# Designing a minibinder for an Oenococcus SUF system NifU family Fe-S cluster assembly protein

Target sequence: MTLAGLDQLYRQVILDAAVDPTYRGQLTNATDAQAAHNPSCGDVLEVQAQIRNDQIVAVSFQGSGCTISQASASLMAELVANQSINSVEKAIKQFKAMILGQEADLDQLGDAGVFSSISQFPTRVKCAALAWDALDELLKNQRS

Starting binder: LEHAYKIFARALRKAKTRAGIRRLLQMILDQRDKARAAGDSREERELTAMYNRAIAVGRELLA

This is the structural model for those sequences.
Amino acid sequence: MTLAGLDQLYRQVILDAAVDPTYRGQLTNATDAQAAHNPSCGDVLEVQAQIRNDQIVAVSFQGSGCTISQASASLMAELVANQSINSVEKAIKQFKAMILGQEADLDQLGDAGVFSSISQFPTRVKCAALAWDALDELLKNQRS
Amino acid sequence: LEHAYKIFARALRKAKTRAGIRRLLQMILDQRDKARAAGDSREERELTAMYNRAIAVGRELLA
């Protein structure tokens, strides 16, 4: 959808997610953690997860950065909490495709679909990707 | 359009207060009114349709 009104509605969801404390902080029983940073804008982020029986039982993030990186991390955490690793890996693939302007199954992305037009702003794509790159690396390290 | 409606419907259900629900619904109407003022009848129709679907959720939550 290319409606200008939709972009404003999505902006409000992004602003609310950036300040949502639900998944922000440290996990008491984290089994895995991964940091990432975006040297272009100075965003710094750590993702922690409790992974048991191929499920993400709990997830959190903390760090500092722009509104987009904080919102993306919060929406990612909401999507992947209590999900199987297989489902999460599919969601990461779809999100990365979406922010690069490729075809993506937006139904797999929940509210993170608010970033569907971000490929039009290349400097912001890295901000949106930061948490997802951290989670992707976290899962790769856990499997190896 | 459908995934956009789903996103906004979840935002309504996440609102913690009756005022928050009303504010979110009013945002759709405000964007519809801007589209009308700009003469963008396609955008006006799409936002009207989104509002009509969203108000059912809002009335349930406010009841």
């Amino acid at each position: 959808m290319t409606l200008a009104g939709l972009d404003q509605l999505y902006r409000q969801v992004i602003l609310d997610a950036a300040v949502d404390p639900t998944y922000r902080g440290q996990l008491t029983n984290a089994t895995d953690a991964q940091a990432a940073h975006n040297p272009s804008c100075g965003d710094v982020l750590e993702v922690q997860a409790q992974i048991r029986n191929d499920q993400i039982v709990a997830v959190s993030f903390q760090g500092s950065g722009c509104t987009i990186s904080q919102a993306s991390a919060s929406l990612m955490a909401e999507l992947v909490a209590n999900q199987s690793i297989n489902s999460v890996e599919k969601a990461i693939k779809q999100f990365k495709a979406m922010i690069l302007g490729q075809e993506a199954d937006l139904d797999q992305l929940g509210d993170a679909g608010v970033f569907s037009s971000i490929s039009q702003f290349p400097t912001r794509v890295k901000c949106a990707a930061l948490a997802w790159d951290a989670l992707d690396e976290l899962l790769k390290n856990q499997r190896s | 359009l459908e995934h956009a409606y789903k996103i906004f419907a979840r935002a309504l259900r996440k609102a913690k207060t009756r005022a928050g629900i009303r504010r979110l619904l009013q945002m759709i109407l405000d964007q519809r009114d801007k589209a009308r003022a700009a003469g963008d009848s396609r955008e006006e129709r799409e936002l009207t349709a989104m509002y009509n679907r969203a108000i059912a959720v809002g009335r349930e939550l406010l009841a």

All structures and binding effects described here are computed predictions, not experimental findings.

## Variant 1: F8L and Q31R

Problem: Do F8L and Q31R together damage binding to the target?

Solution: They don't; predicted binding is stable. Leu8, in the binder's first helix, takes over phenylalanine's contact with target Leu9. In the second helix, Arg31 hydrogen-bonds to the backbone of target Gly5 but gives up glutamine's contact with Gln8. The starting binder remains the parent sequence.

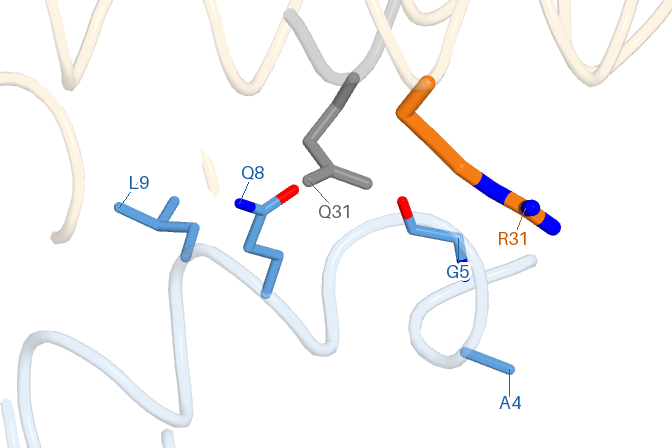
Q31R near target Ala4, Gly5, Gln8 and Leu9, with the old side chain gray, the new one orange and target residues blue. These views use one predicted model apiece and draw its polar contacts as dashes; the text goes by what most predictions agree on, which may be fewer bonds.

## Variant 2: F8L

Problem: With F8L alone, does the binder become less sticky toward the target?

Solution: No, it is predicted to become stickier. Leucine still meets target Leu9, and its smaller nonpolar side chain may fit there more comfortably. Binder Gln31 gains a hydrogen bond to target Gln8, although Ala4 and Ile7 of the binder lose some contacts. Q31R apparently cancels this benefit in the previous variant. F8L enters the parent sequence.

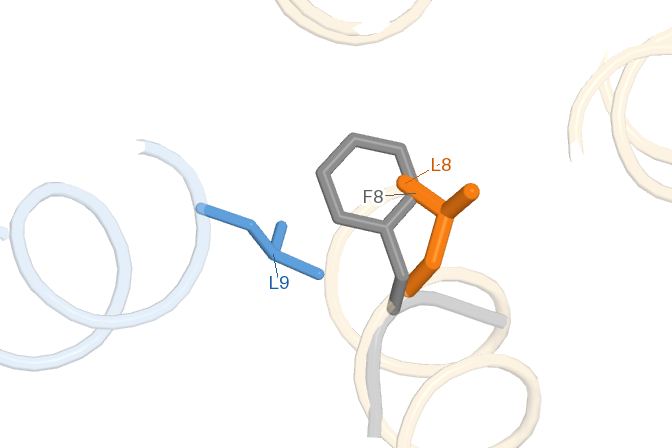
F8L beside target Leu9.

## Variant 3: Q31E

Problem: Would Q31E be worth keeping for binding purposes?

Solution: Not especially; modelled binding barely changes. Glutamate has nearly the shape of glutamine and still rests against target Gly5. The hydrogen bond to target Gln8 disappears at little apparent cost. The parent sequence keeps Gln31.

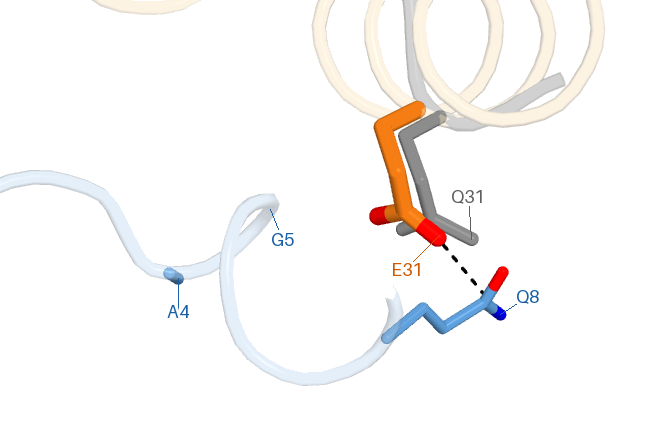
Q31E near target Ala4, Gly5 and Gln8.

## Variant 4: L1W and M27T

Problem: How do L1W and M27T affect the thermodynamic favourability of binding?

Solution: It goes down in the prediction. In the parent sequence, terminal Leu1 touches target Leu3, and Met27 in the second helix reaches target Gln8 and Leu9. The variant cannot be placed reliably. Threonine may be too short or tryptophan too bulky, but their effects cannot be separated. Both are dropped.

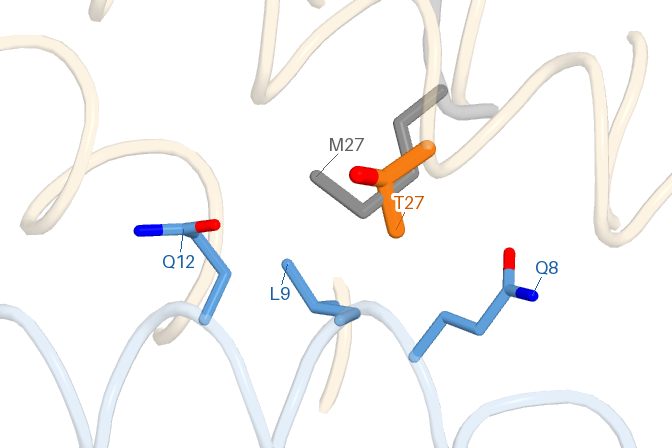
M27T near target Gln8, Leu9 and Gln12.

## Variant 5: M27Y

Problem: Does M27Y harm binding?

Solution: It does; predicted binding suffers badly, and no dependable binding geometry emerges. Flexible methionine can mould itself against target Gln8 and Leu9, whereas a rigid aromatic ring probably cannot fit the same space. Met27 stays.

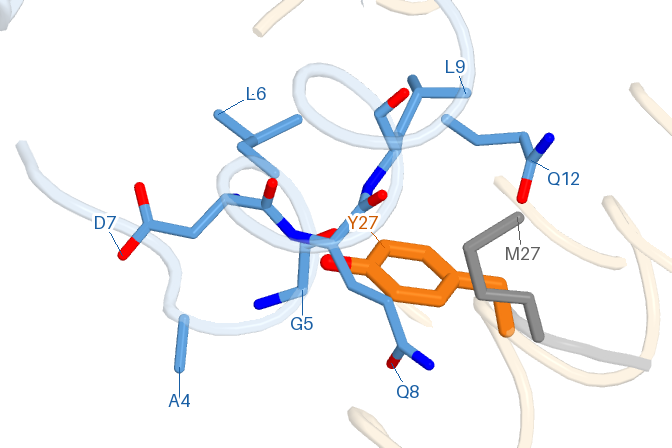
M27Y laid onto the parent's pose, near target Gly5, Gln8, Leu9 and Gln12.

## Variant 6: H3Q, A4P and E43A

Problem: Do H3Q, A4P and E43A make the binder less sticky?

Solution: No, the model makes it stickier. Early in the first helix, Gln3 and Pro4 preserve their predecessors' contacts with target Leu106 and Leu6, respectively. Proline is often tolerated in a helix's first turn. In the third helix, Ala43 only grazes target Leu3 and Ala4, giving up glutamate's hydrogen bond to the Ala4 backbone. The contacts do not explain the gain, and no single change can claim it. All three are carried forward.

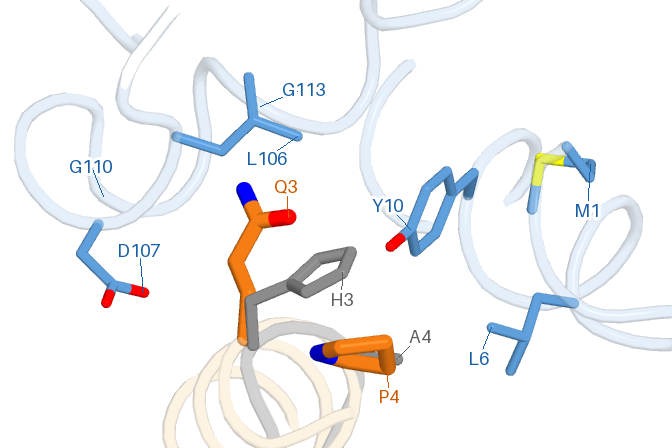
H3Q and A4P near target Leu6, Tyr10 and Leu106.

## Variant 7: Q31E

Problem: If Q31E were adopted in the updated parent sequence, would it be worth keeping?

Solution: No, predicted binding declines sharply. Glu31 retains the contact with target Gly5 and a hydrogen bond to Gln8, but nestles less closely against Gln8. Binder Arg10 even gains a salt bridge to target Glu78. These small shifts hardly explain the drop. A change tolerated in one background can be costly in another, and Gln31 stays.

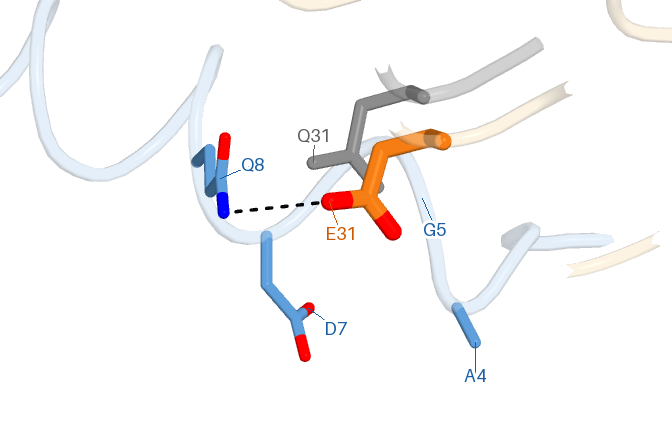
Q31E near target Ala4, Gly5, Asp7 and Gln8.

## Variant 8: Q31R and E44H

Problem: What do Q31R and E44H do to the favourability of binding?

Solution: It is computed to fall steeply, leaving the binder's placement uncertain. Arginine replaces a glutamine that touches target Gly5 and hydrogen-bonds to Gln8. Glu44, in the third helix, has no steady target contact to lose. That makes Arg31 a suspect, though an indirect effect of His44 is possible. Neither is kept.

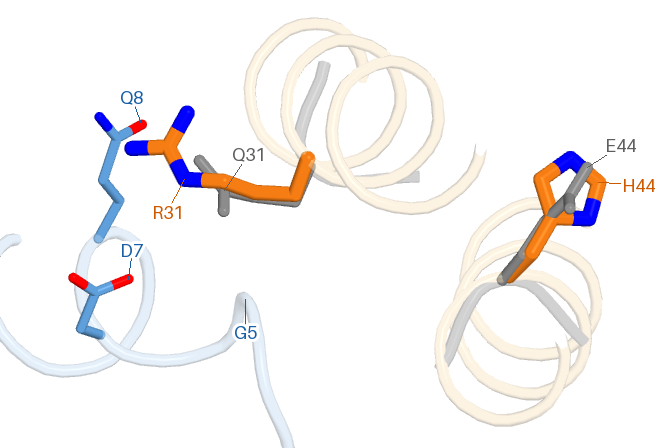
Q31R and E44H laid onto the parent's pose, near target Gly5, Asp7 and Gln8.

## Variant 9: L8Q and L47W

Problem: Is binding damaged by L8Q and L47W?

Solution: It is; modelled binding suffers greatly, with no trustworthy arrangement of the complex. Polar glutamine replaces the leucine facing target Leu9, probably weakening a hydrophobic contact. Tryptophan could also crowd target Ala4 and Leu6, which Leu47 of the third helix only brushes. Either could be responsible, and both are discarded.

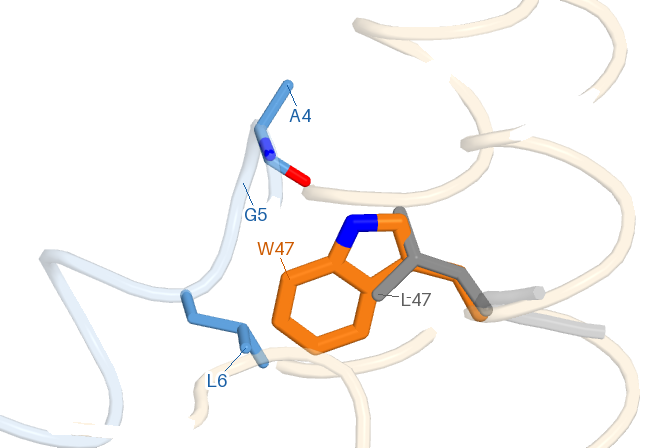
L47W laid onto the parent's pose, near target Ala4, Gly5 and Leu6.

## Variant 10: L24A and M50V

Problem: With L24A and M50V, does the binder lose stickiness?

Solution: Yes, it is expected to be far less sticky, and the model cannot settle on a pose. In the parent sequence, Leu24 of the second helix lightly touches target Leu9 and Gln12, while Met50 of the third lies against target Leu6. Shrinking both may leave gaps at the interface or within the binder. Both original residues stay.

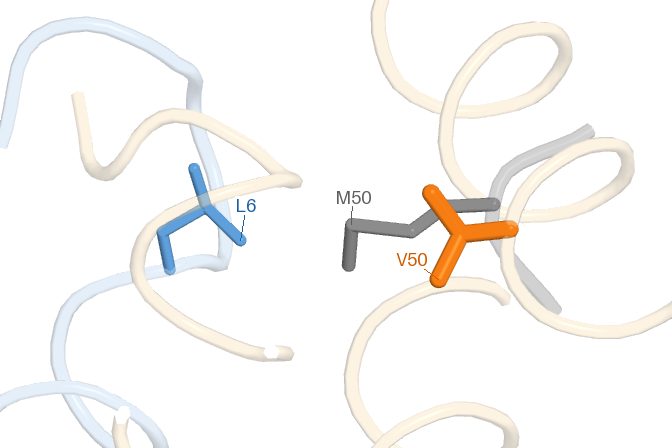
M50V laid onto the parent's pose, beside target Leu6.

## Variant 11: Q31E and T48V

Problem: Would Q31E and T48V be worth adopting together?

Solution: No, predicted binding declines. Glu31 touches target Gly5 and Leu6 but loses Gln8, hydrogen bond included, and binder Met27 loses target Leu9. Position 48, in the third helix, makes no steady target contact as threonine or valine. The loss is consistent with Q31E's effect alone on this parent sequence, which is retained.

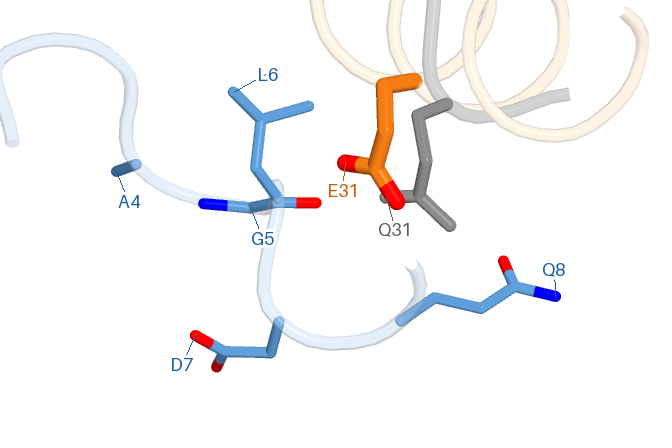
Q31E near target Gly5, Leu6, Asp7 and Gln8.

## Variant 12: L47Y

Problem: How does L47Y affect the thermodynamics of binding?

Solution: Binding is predicted to become less favourable. Where leucine only skims target Ala4 and Leu6, tyrosine presses against Leu3 and Leu6 and hydrogen-bonds to the Gly5 backbone. Binder Arg10 also gains a hydrogen bond to the backbone of target Gly110. These added contacts leave the decline unexplained, and the parent sequence is unchanged.

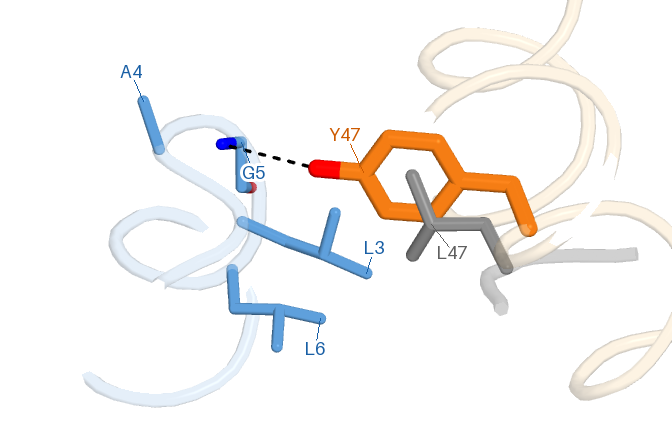
L47Y near target Leu3, Ala4, Gly5 and Leu6.

## Variant 13: A15K and L47Y

Problem: Do A15K and L47Y together impair binding?

Solution: They don't; predicted binding improves greatly. In the loop after the first helix, Ala15 has no steady target contact, but Lys15 forms a salt bridge with target Asp16. Tyr47 now lies against target Leu3, Ala4 and Leu9 and hydrogen-bonds to the backbones of Ala4 and Leu6. Binder Ile7 gains target Val13 and Gly113, while Met27 loses target Gln8 and Met50 loses target Leu6.

Adding Lys15 thus turns the tyrosine variant around, perhaps by anchoring a position that suits the ring. Lysine is untested without tyrosine, so its own worth is unknown. Both enter the parent sequence.

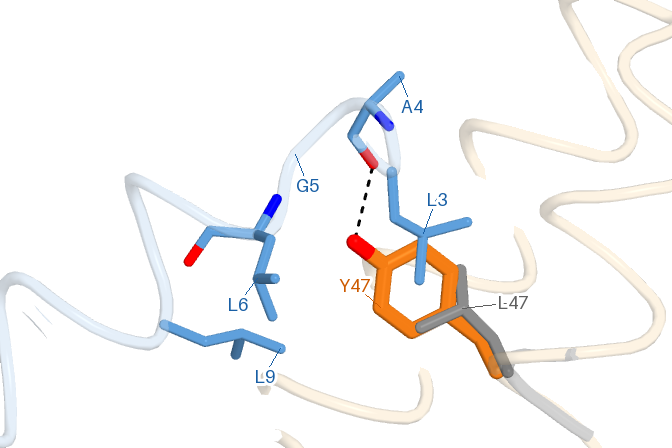
L47Y near target Leu3, Ala4, Gly5, Leu6 and Leu9.

## Variant 14: Q31R and A43E

Problem: Is the binder less sticky with Q31R and A43E?

Solution: Yes, much less so in the model, which finds no convincing pose. Gln31 now sits against target Gly5 and Leu9, and Ala43 just grazes target Leu3. Two longer, charged side chains may be hard to accommodate near this largely nonpolar stretch. Neither is adopted.

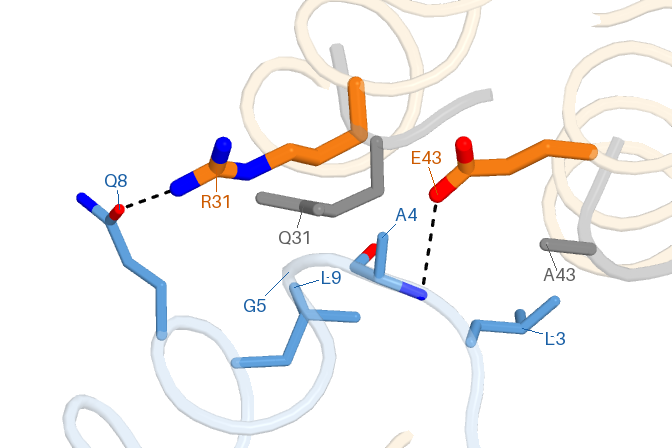
Q31R and A43E near target Leu3, Ala4, Gly5, Gln8 and Leu9.

## Variant 15: Q31R, A35V and A43E

Problem: Are Q31R, A35V and A43E worth keeping as a set?

Solution: Not especially; computed binding barely changes. The binder shifts, with Arg31 holding target Gly5 and Leu9 and Glu43 making no steady contact. Val35, in the second helix, reaches target Ala4, which alanine does not. Binder Tyr51 gains target Leu9, while Leu1 and Glu46 lose target Leu3. Valine alone distinguishes this variant from the previous one, so its nonpolar contact may offset the other changes. The parent sequence stands.

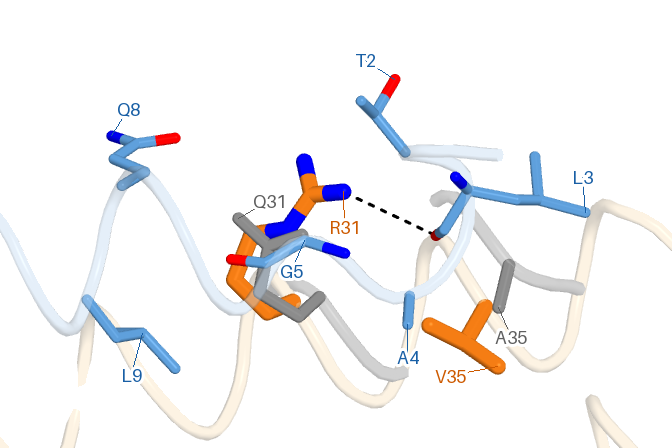
Q31R and A35V near target Leu3, Ala4, Gly5, Gln8 and Leu9.

## Variant 16: A19R, Q31R and V57I

Problem: How is the favourability of binding affected by A19R, Q31R and V57I?

Solution: It drops steeply in the prediction. Arg31 keeps target Gly5 and Leu9 and adds a hydrogen bond to Gln8. Positions 19 and 57, in the second and third helices, have no steady target contact before or after. The contacts do not account for the loss, and all three changes are dropped.

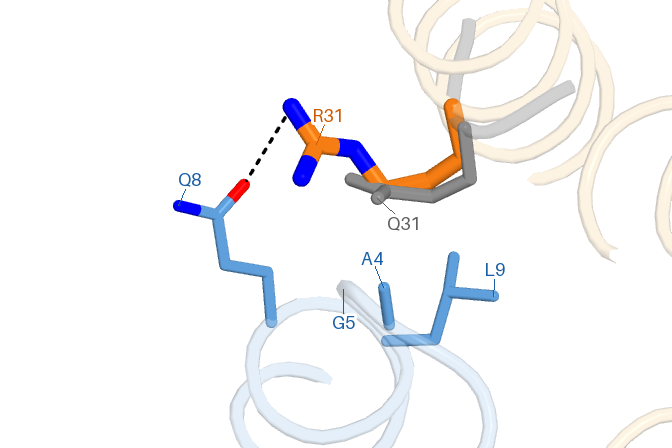
Q31R near target Ala4, Gly5, Gln8 and Leu9.

## What the target wants from a binder

The best design is variant 13, carrying H3Q, A4P, F8L, A15K, E43A and L47Y. Its interface is confidently modelled, and it is predicted to bind far better than the starting binder.

Final sequence: LEQPYKILARALRKKKTRAGIRRLLQMILDQRDKARAAGDSRAEREYTAMYNRAIAVGRELLA

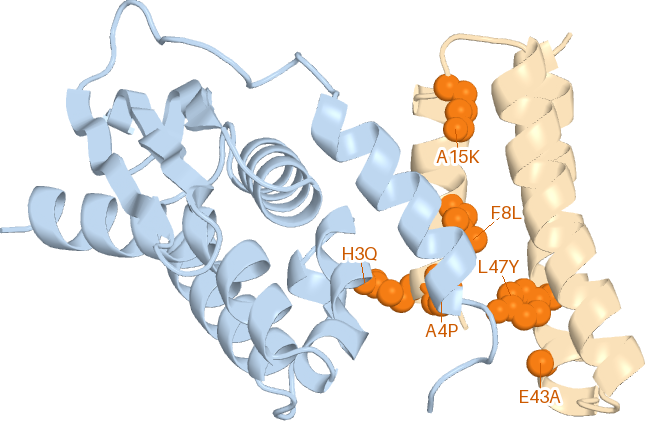
The final complex, with the target pale blue, the binder pale orange and side chains that differ from the start as orange spheres.

The predictions favor nonpolar cover for the target's N-terminal region. Binder Leu8, Met27 and Ile28 gather around target Leu9, Pro4 meets Leu6, and Ile7 lies against Tyr10, Val13, Gly113 and Val114. Binder Tyr47 combines a ring against target Leu3, Ala4 and Leu9 with backbone hydrogen bonds, but is favored only alongside Lys15.

They also favor positive side chains facing the target's acidic residues: binder Arg10 and Lys14 at Asp111, Lys14 at Glu78, and Lys15 at Asp16. Neutral glutamine suits position 3, against target Leu106, and position 31, against target Gly5 and Leu9.

The predictions argue against tyrosine at binder position 27 and against a charge at 31, which never improves on the parent sequence. They also disfavor the pairs L1W with M27T, L8Q with L47W, and L24A with M50V, although the blame within each pair remains unresolved.